How does an antibody grip a surface where opposite charges sit among small hydrophobic patches? That is the problem posed by this site on an archaeal Lrp/AsnC family transcriptional regulator. Its helices, strands and loops present acidic side chains, an arginine, leucines and bare backbone, and any polar group the binder covers needs a partner to replace the water it loses.

The target sequence: MMAIGFILITTLPGREQEVRDKLDKIKLVTSRWMLFGEYDLLARVHSDDEFSLTKCIVEEIRPIDGIADTKTLLGAEI

The starting antibody Fv: VH: QVQLVQSGAEVKKPGASVKVSCKAFGYTFTYHYIHWVRQAPGQGLEWVGWIWPSSGRTNYAQKFQGRVTMTRDTSISTAYMELSRLRSDDTAVYYCARRIRKTHTLDIWGQGTMVTVSS VL: DIQMTQSPSSVSASVGDRVTIACRASESVLALVNWYQQRPGKAPQLLIYAGSYLHSGVPSRFSGSGSGTDFTLTINSLQPEDFATYYCQQNFSEPLTFGGGTKLEIK

In silico complex, binder last:
């Protein structure tokens, strides 16, 4: 069963490209966007289940040094 | 040594305002969110909101919208929480806490500031 | 808002006992739950983050488990310093919310 997460990311000042580059190396991150306004980046995470989604968030995304904050939105296929 | 040191206890009358300070030591103040959490006597923990010291952006729990203002002064590594139009049920210990970026945890807490609202 | 419901509200136990405290979220929070310990008159202290990760310096007798909506904190072989109030807290979405607390008392 597929689990989809959308991760809104606020970076430390001037660290947007570094974070973007690190997101590119994460297998489960299928898309990323630069944003204007309150958040700096959006990442879409596709995983097999909620356990794998959680591991990606906790072990791969949140520890990225240039990230100040993340917010997770769970997706559902329509 | 990483720590947060808060201003002293306050006694206020209903309708007044209080401003609590929270000074950070031993880390880069602008690298971590500061959260405010309160605890009424004998009760549990209630999230008030956060401030991002780098930009000054804030987010407040809906219950406090319009009554709370969080600010900071990065030159002295200090965060502030001001609560206005106080009422007796605002009597609580107010904590500031650092949220560490990589784990999203409140890992360092201030000692707490008792605010007593009584007529 | 995501409500966090802790049970029991209090528990009496003896030194050496094993105690389990439960926390239930009103909707899925993945495993994004922290656990805090608060001793009387003190600020809370972090024990567990992300459901099961032990914070630095926390004794290994503490463990956390769960995902989705159901979470537990387990204390193996209680020590005198473990008699305190314990809070779960979700950090999946804002507003951040805490459980109502579980007071662990000496029997």
């Amino acid at each position: 069963m597929m689990a989809i997460g959308f991760i809104l990311i606020t970076t430390l000042p001037g660290r947007e490209q570094e974070v973007r580059d690190k997101l590119d190396k994460i297998k489960l991150v299928t898309s990323r966007w630069m944003l204007f306004g309150e958040y700096d980046l959006l990442a879409r995470v596709h995983s097999d289940d909620e356990f794998s989604l959680t591991k990606c968030i906790v072990e791969e995304i949140r520890p990225i040094d240039g990230i100040a904050d993340t917010k997770t939105l769970l997706g559902a296929e329509i | 040594q990483v720590q947060l040191v808060q201003s002293g206890a306050e006694v206020k009358k209903p309708g007044a305002s209080v401003k609590v300070s929270c000074k950070a030591f031993g880390y880069t103040f602008t690298y971590h969110y500061i959260h405010w959490v309160r605890q009424a006597p004998g009760q549990g923990l209630e999230w008030v909101g956060w401030i991002w010291p780098s930009s000054g952006r804030t987010n407040y729990a809906q219950k406090f919208q319009g009554r709370v203002t969080m600010t900071r002064d990065t030159s002295i590594s200090t965060a502030y929480m001001e609560l206005s139009r106080l009422r007796s049920d605002d009597t609580a210990v107010y904590y500031c806490a650092r949220r560490i970026r990589k784990t999203h945890t409140l890992d360092i807490w201030g000692q707490g500031t008792m605010v007593t609202v009584s007529s | 808002d995501i409500q966090m419901t802790q049970s029991p509200s209090s528990v009496s136990a003896s030194v050496g006992d094993r105690v389990t405290i439960a926390c239930r979220a009103s909707e899925s929070v993945l495993a994004l739950v922290n656990w805090y310990q608060q001793r009387p008159g003190k600020a809370p202290q972090l024990l567990i983050y992300a459901g099961s990760y032990l914070h630095s310096g926390v004794p290994s007798r503490f463990s956390g488990s769960g995902s989705g909506t159901d979470f537990t904190l387990t204390i193996n072989s209680l020590q005198p310093e473990d008699f305190a109030t314990y809070y779960c807290q979700q950090n999946f979405s804002e507003p951040l919310t805490f459980g109502g607390g579980t007071k662990l008392e000496i029997k």

Every structure and binding effect described here comes from computation, and none has been measured at the bench. Binder residues are marked HC for the heavy chain or LC for the light chain, and numbering runs sequentially along each chain. Each trial modifies the template, the best design so far.

Trial 1 makes the substitution HC K102S in CDR-H3, where the lysine rests against target Pro63 and forms a salt bridge with Asp65. The variant is predicted to bind more tightly and becomes the template. Serine only grazes target Arg62 and Pro63, so new contacts do not explain the gain. The salt bridge may not repay the cost of desolvating and ordering a long lysine.

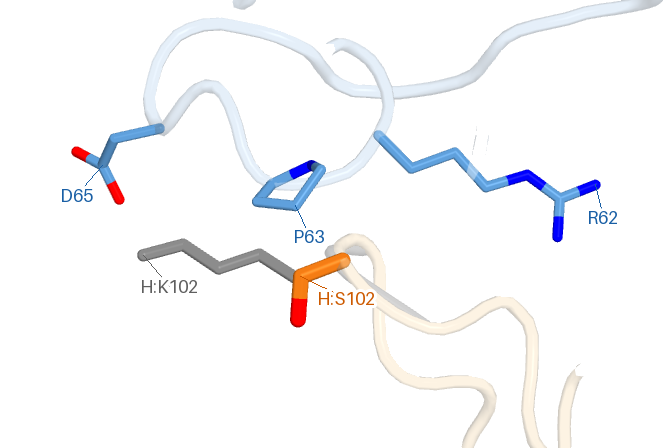
HC K102S near target Arg62, Pro63 and Asp65, with the old side chain in gray, the new one in orange and target residues in blue. In every panel, a dashed line is a polar contact in that particular model; the text counts only contacts that most of the models share.

Trial 2, HC Y33A, replaces a CDR-H1 tyrosine that lies against target Ala68 and Asp69. The result is a large predicted loss, and the tyrosine stays. The variant cannot be placed reliably on the target, but a methyl group probably leaves bare much of the surface that the ring covers.

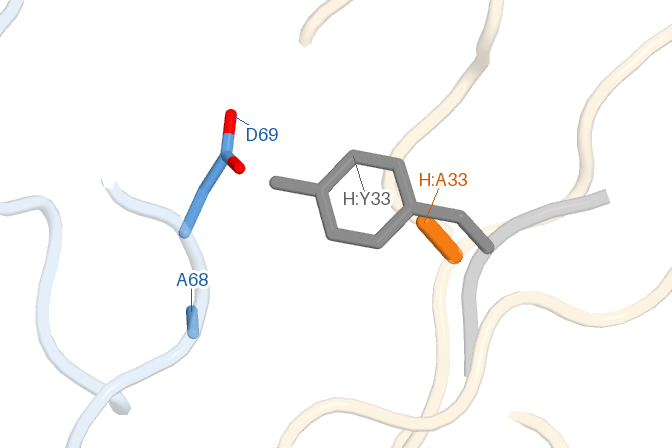
HC Y33A beside target Ala68 and Asp69.

In trial 3, HC H104Y changes a CDR-H3 histidine that touches and hydrogen-bonds to target Arg62. The modelled interaction gets weaker, so the template is unchanged. Tyrosine contacts target Arg62 and Asp69 and hydrogen-bonds to Thr70, including its backbone, but gives up the bond to Arg62. The bigger ring may fit this polar spot less comfortably despite its new partners.

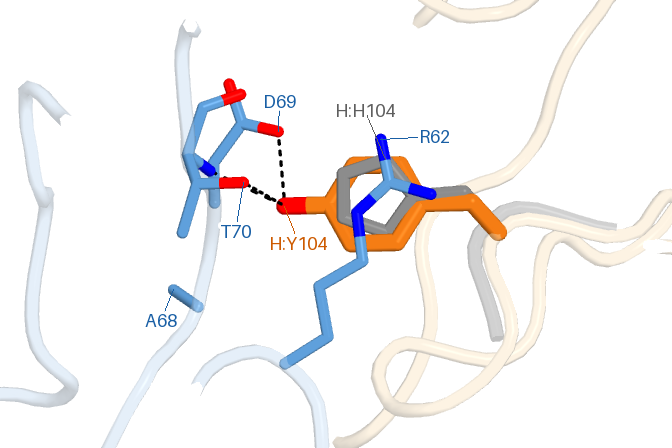
HC H104Y with target Arg62, Ala68, Asp69 and Thr70.

Trial 4 combines HC R99K+R101N in CDR-H3. HC Arg99 forms a salt bridge with target Asp69, while HC Arg101 pairs with target Asp65, touches Ala68 and hydrogen-bonds to the backbone of Asp65 and Ile67. The pair is favored by the calculation, and both substitutions enter the template.

HC Lys99 keeps the salt bridge. HC Asn101 lies against target Ala68 and Asp69 and bonds to the backbone of Arg62 and Thr70. Nearby, HC His104 gains a bond to the target Thr70 backbone, and HC Tyr31 meets target Leu12. A compact amide that both donates and accepts hydrogen bonds plausibly suits this exposed backbone, though the trial cannot divide credit between the substitutions.

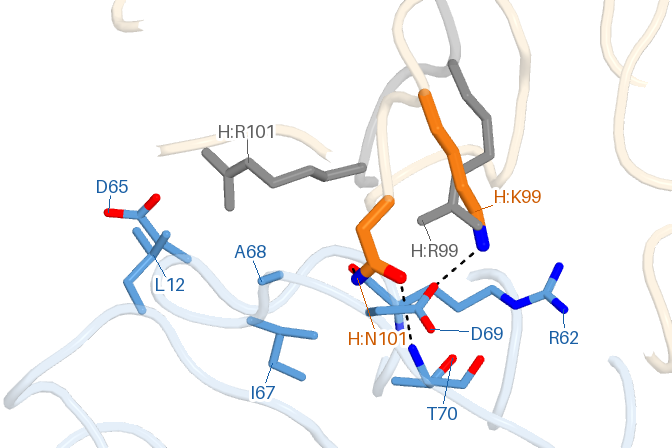
HC R99K+R101N among target residues including Arg62, Asp65, Ala68, Asp69 and Thr70.

Trial 5 tests HC N101K, exchanging the asparagine that bonds to the backbone of target Arg62 and Thr70. This variant is predicted to bind much more weakly and is set aside. Lysine touches target Ile67 and Ala68 without making those bonds, and HC His104 loses its own backbone bond to target Thr70. The position seems to suit a short hydrogen-bonding group better than a long cation.

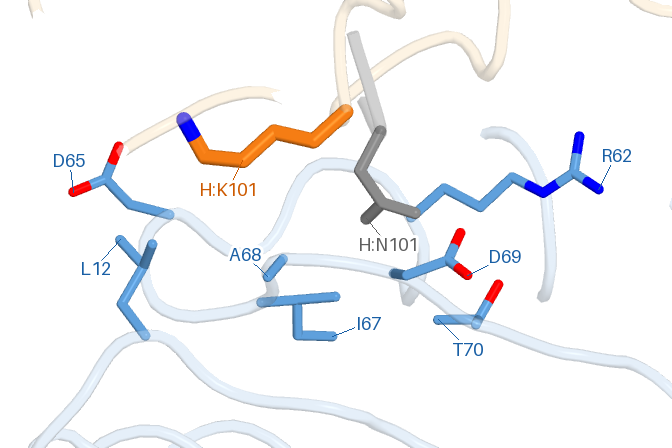
HC N101K near target Arg62, Ile67, Ala68 and Thr70.

Trial 6 moves to CDR-L3 with LC N91D, at an asparagine that hydrogen-bonds to target Arg62. Predicted binding is about the same, and the template keeps asparagine. Aspartate makes a salt bridge with that arginine, but HC Arg57 loses its bond to the target Glu38 backbone and HC His104 no longer nestles against target Thr70. These losses, or the cost of desolvating the acid, may cancel the benefit.

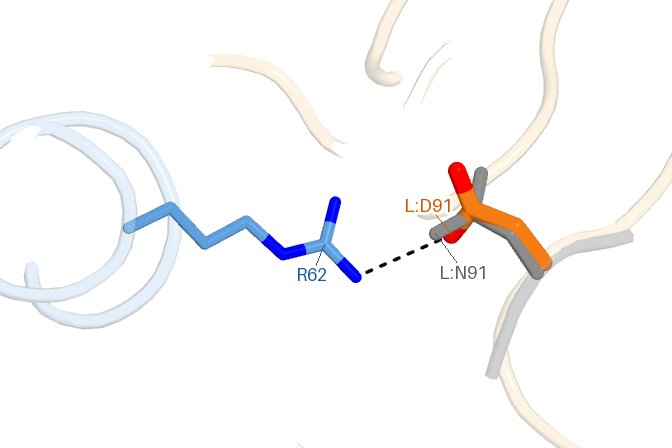
LC N91D facing target Arg62.

In trial 7, HC W52L alters a CDR-H2 tryptophan that covers target Leu12 and Ala68. It is strongly disfavored by the calculation, so the tryptophan remains. Leucine finds no lasting contact, although HC Ser54 now touches target Pro13. Hydrophobic character alone is apparently no substitute for the reach and broad face of the indole ring.

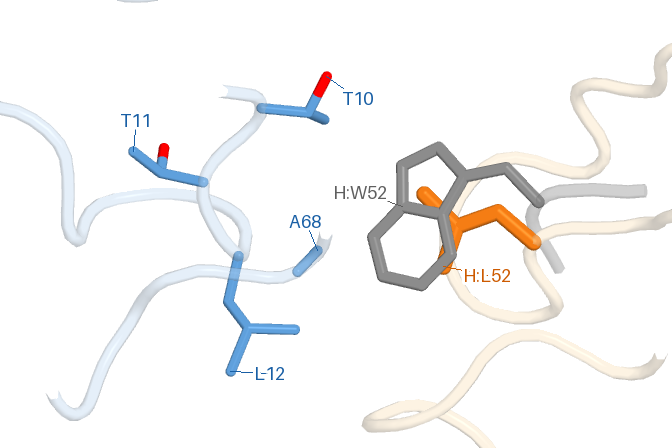
HC W52L with target Thr10, Thr11, Leu12 and Ala68.

Trial 8 makes LC L30F in CDR-L1, where leucine sits against target Glu50, Thr54 and Leu74. The modelled interaction gets much weaker, and the substitution is dropped. Phenylalanine touches the same residues, so the contacts alone do not explain the result. A larger, rigid ring may sit poorly in a space that accommodates a branched chain.

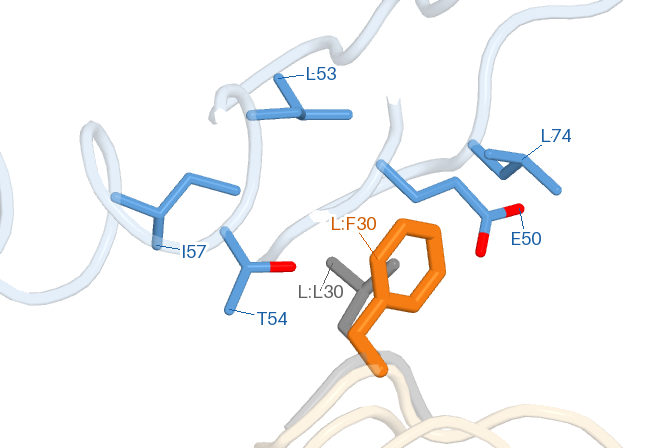
LC L30F among target Glu50, Leu53, Thr54, Ile57 and Leu74.

Trial 9, LC L30K, replaces the same leucine beside target Glu50, Thr54 and Leu74. It brings a large predicted loss, and leucine is retained. No dependable bound arrangement emerges. Although the nearby glutamate offers a possible partner, burying a charge against a partly hydrophobic patch probably costs more than pairing could return.

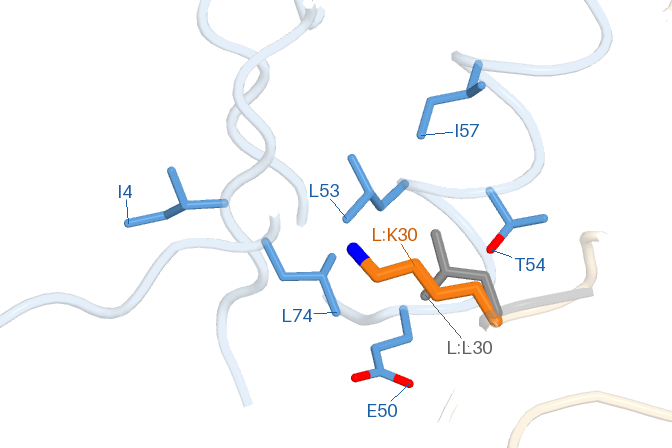
LC L30K laid onto the template's pose, near target Glu50, Leu53, Thr54 and Leu74.

Trial 10 applies HC W52R to the tryptophan over target Leu12 and Ala68. The variant is predicted to bind more weakly and is not kept. Arginine hydrogen-bonds to the target Thr11 backbone, while HC Arg57 loses its backbone bond to target Glu38. The new polar contact seems unable to compensate for the missing hydrophobic cover.

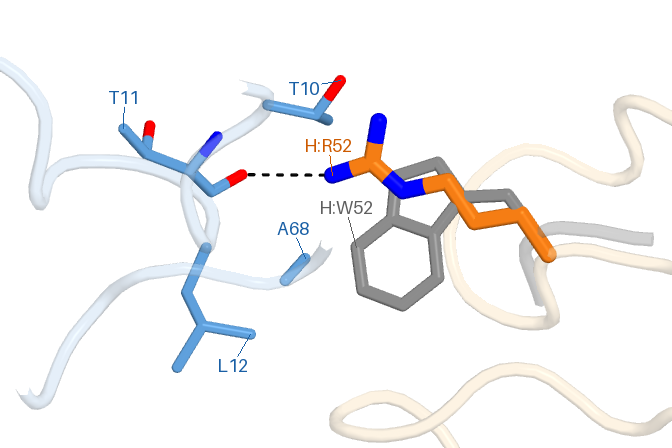
HC W52R beside target Thr10, Thr11, Leu12 and Ala68.

Trial 11 introduces HC T30Y+H104Q. HC Thr30 only brushes target Leu12, whereas HC His104 lies against target Arg62 and Thr70 and hydrogen-bonds to the latter. The modelled interaction is essentially unchanged, and the template stands.

HC Tyr30 just skims target Pro13. HC Gln104 touches target Arg62 and Asp69 and bonds to the backbone of Ala68 and Thr70. Elsewhere, LC Leu30 gains contact with target Leu53, while hydrogen bonds from HC Arg57 to the target Glu38 backbone and from LC Asn91 to target Arg62 disappear. Glutamine may be a fair polar stand-in for histidine, but the substitutions could also offset each other.

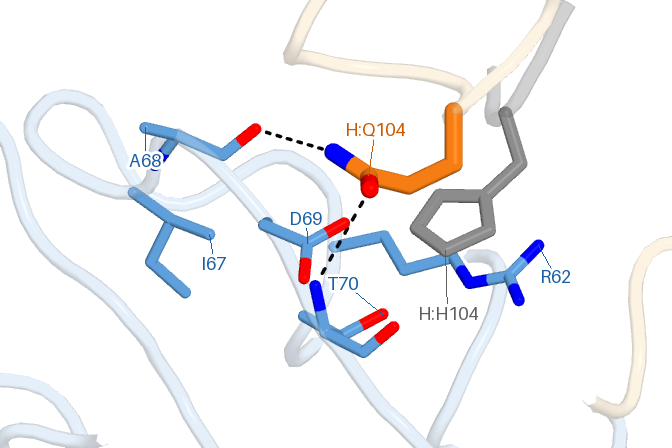
HC H104Q with target Arg62, Ile67, Ala68, Asp69 and Thr70.

Trial 12 is HC R57Q+K99E. HC Arg57, in CDR-H2, holds target Glu38 through packing, a salt bridge and a backbone hydrogen bond, and HC Lys99 pairs with target Asp69. The combination is heavily disfavored by the calculation, and neither substitution is carried forward. There is no trustworthy model of this complex. Removing both positive charges and placing an acid near target Asp69 probably spoils the charge match, though each substitution's share is unknown.

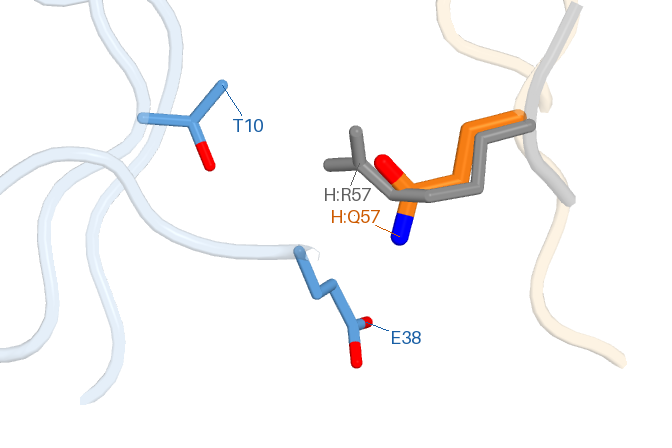
HC R57Q laid onto the template's pose, with target Thr10 and Glu38.

In trial 13, HC W52S puts serine in place of the tryptophan that spans target Leu12 and Ala68. A predicted loss follows, leaving the template as it is. Serine makes no persistent contact, and HC His104 stops packing against target Thr70. Loss of the indole is again the likely cause, although the contacts do not explain why serine and arginine cost less than leucine.

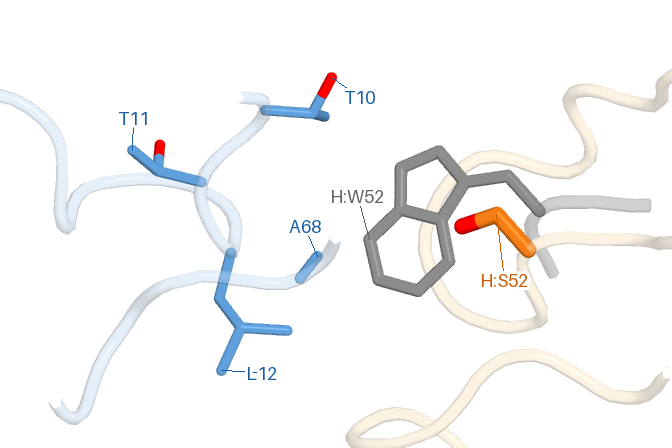
HC W52S near target Thr10, Thr11, Leu12 and Ala68.

Trial 14, HC T103W, changes a CDR-H3 threonine in light contact with target Arg62. The variant is predicted to bind far more weakly, so threonine stays. Tryptophan reaches target Pro63, HC Lys99 gains a bond to the target Ala68 backbone, and HC His104 meets target Asp69 but loses its bond to the Thr70 backbone. The added bulk may push the loop into a less favorable arrangement despite the extra contacts.

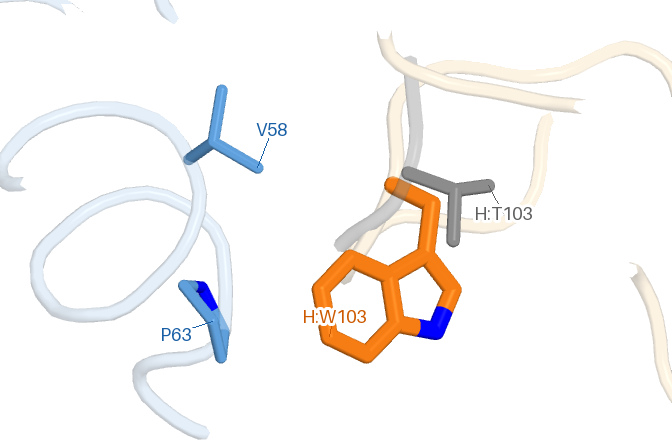
HC T103W beside target Val58 and Pro63.

Trial 15 tests HC Y33T at the tyrosine resting on target Ala68 and Asp69. The modelled interaction gets far weaker, and the template is retained. As with alanine, the binding geometry is uncertain. Threonine offers a hydroxyl on a much shorter side chain, which suggests that the size and reach of the ring are what matter.

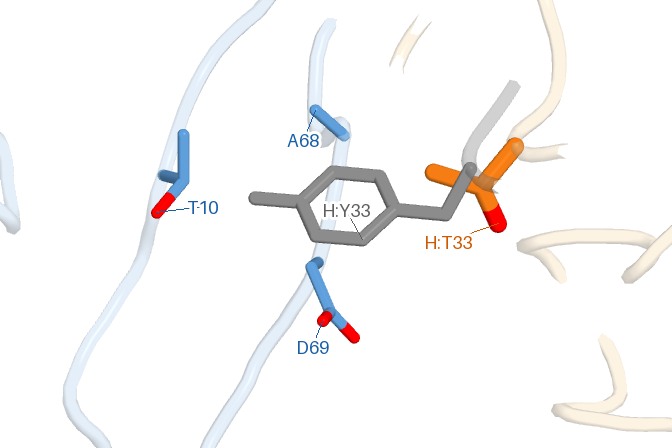
HC Y33T with target Thr10, Ala68 and Asp69.

Trial 16 makes HC R57H+S102Q. The arginine is paired with target Glu38, and the serine lies at the fringe of target Val58, Arg62 and Pro63. The variant is disfavored by the calculation and is left behind. HC His57 has no stable partner, while HC Gln102 settles against target Pro63. The lost salt bridge is a plausible cause, but a longer side chain at HC position 102 could also contribute.

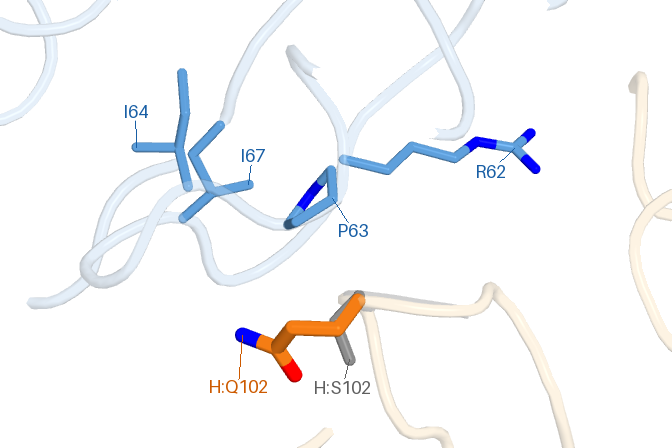
HC S102Q near target Arg62, Pro63, Ile64 and Ile67.

In trial 17, LC N91E replaces the asparagine that hydrogen-bonds to target Arg62. The result is a predicted gain, and glutamate joins the template. It forms a salt bridge with that arginine, while HC Arg57 loses its backbone bond to target Glu38. Aspartate does both of these things too, so the difference may lie in glutamate's extra methylene, which could let the charges meet without disturbing HC His104.

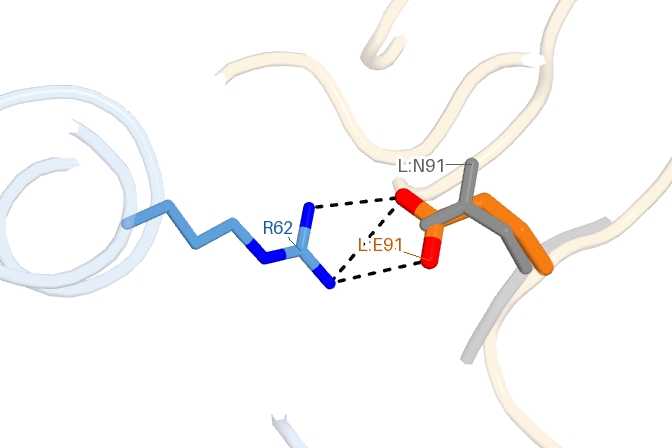
LC N91E facing target Arg62.

The best design overall carries HC R99K+R101N+K102S and LC N91E. It is predicted to bind much more tightly than the starting antibody, and its interface is modelled with confidence.

Its sequence: VH: QVQLVQSGAEVKKPGASVKVSCKAFGYTFTYHYIHWVRQAPGQGLEWVGWIWPSSGRTNYAQKFQGRVTMTRDTSISTAYMELSRLRSDDTAVYYCARKINSTHTLDIWGQGTMVTVSS VL: DIQMTQSPSSVSASVGDRVTIACRASESVLALVNWYQQRPGKAPQLLIYAGSYLHSGVPSRFSGSGSGTDFTLTINSLQPEDFATYYCQQEFSEPLTFGGGTKLEIK

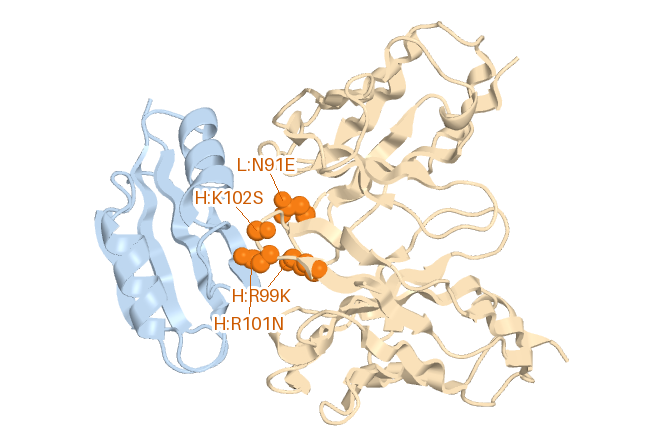
The whole final complex, with the target in pale blue, the binder in pale orange and the side chains that differ from the start as orange spheres.

What the predictions favor at this site is aromatic cover combined with closely fitted polar groups. HC Tyr33 supplies a ring over target Ala68 and Asp69, and HC Trp52 another over target Leu12 and Ala68. At LC position 30, beside target Glu50 and Leu74, leucine is preferred to a ring or a positive charge. LC Tyr53 on target Val58 and Glu59, and LC Phe92 on target Thr72 and Leu74, extend the interface, though no trial tests them.

Among the polar positions, the calculation favors an acid with glutamate's reach at LC position 91, facing target Arg62. It also supports keeping cations at HC positions 57 and 99, opposite target Glu38 and Asp69, although that evidence comes from paired substitutions. In CDR-H3 it prefers a short amide at HC position 101 to meet the target backbone, small residues at 102 and 103, and a medium-sized polar residue such as histidine at 104.

The predictions argue against removing the rings of HC Tyr33 and Trp52, crowding CDR-H3 with large aromatics, or placing lysine at HC position 101 or 102. An added salt bridge or hydrogen bond appears to help only when the side chain carrying it also fits.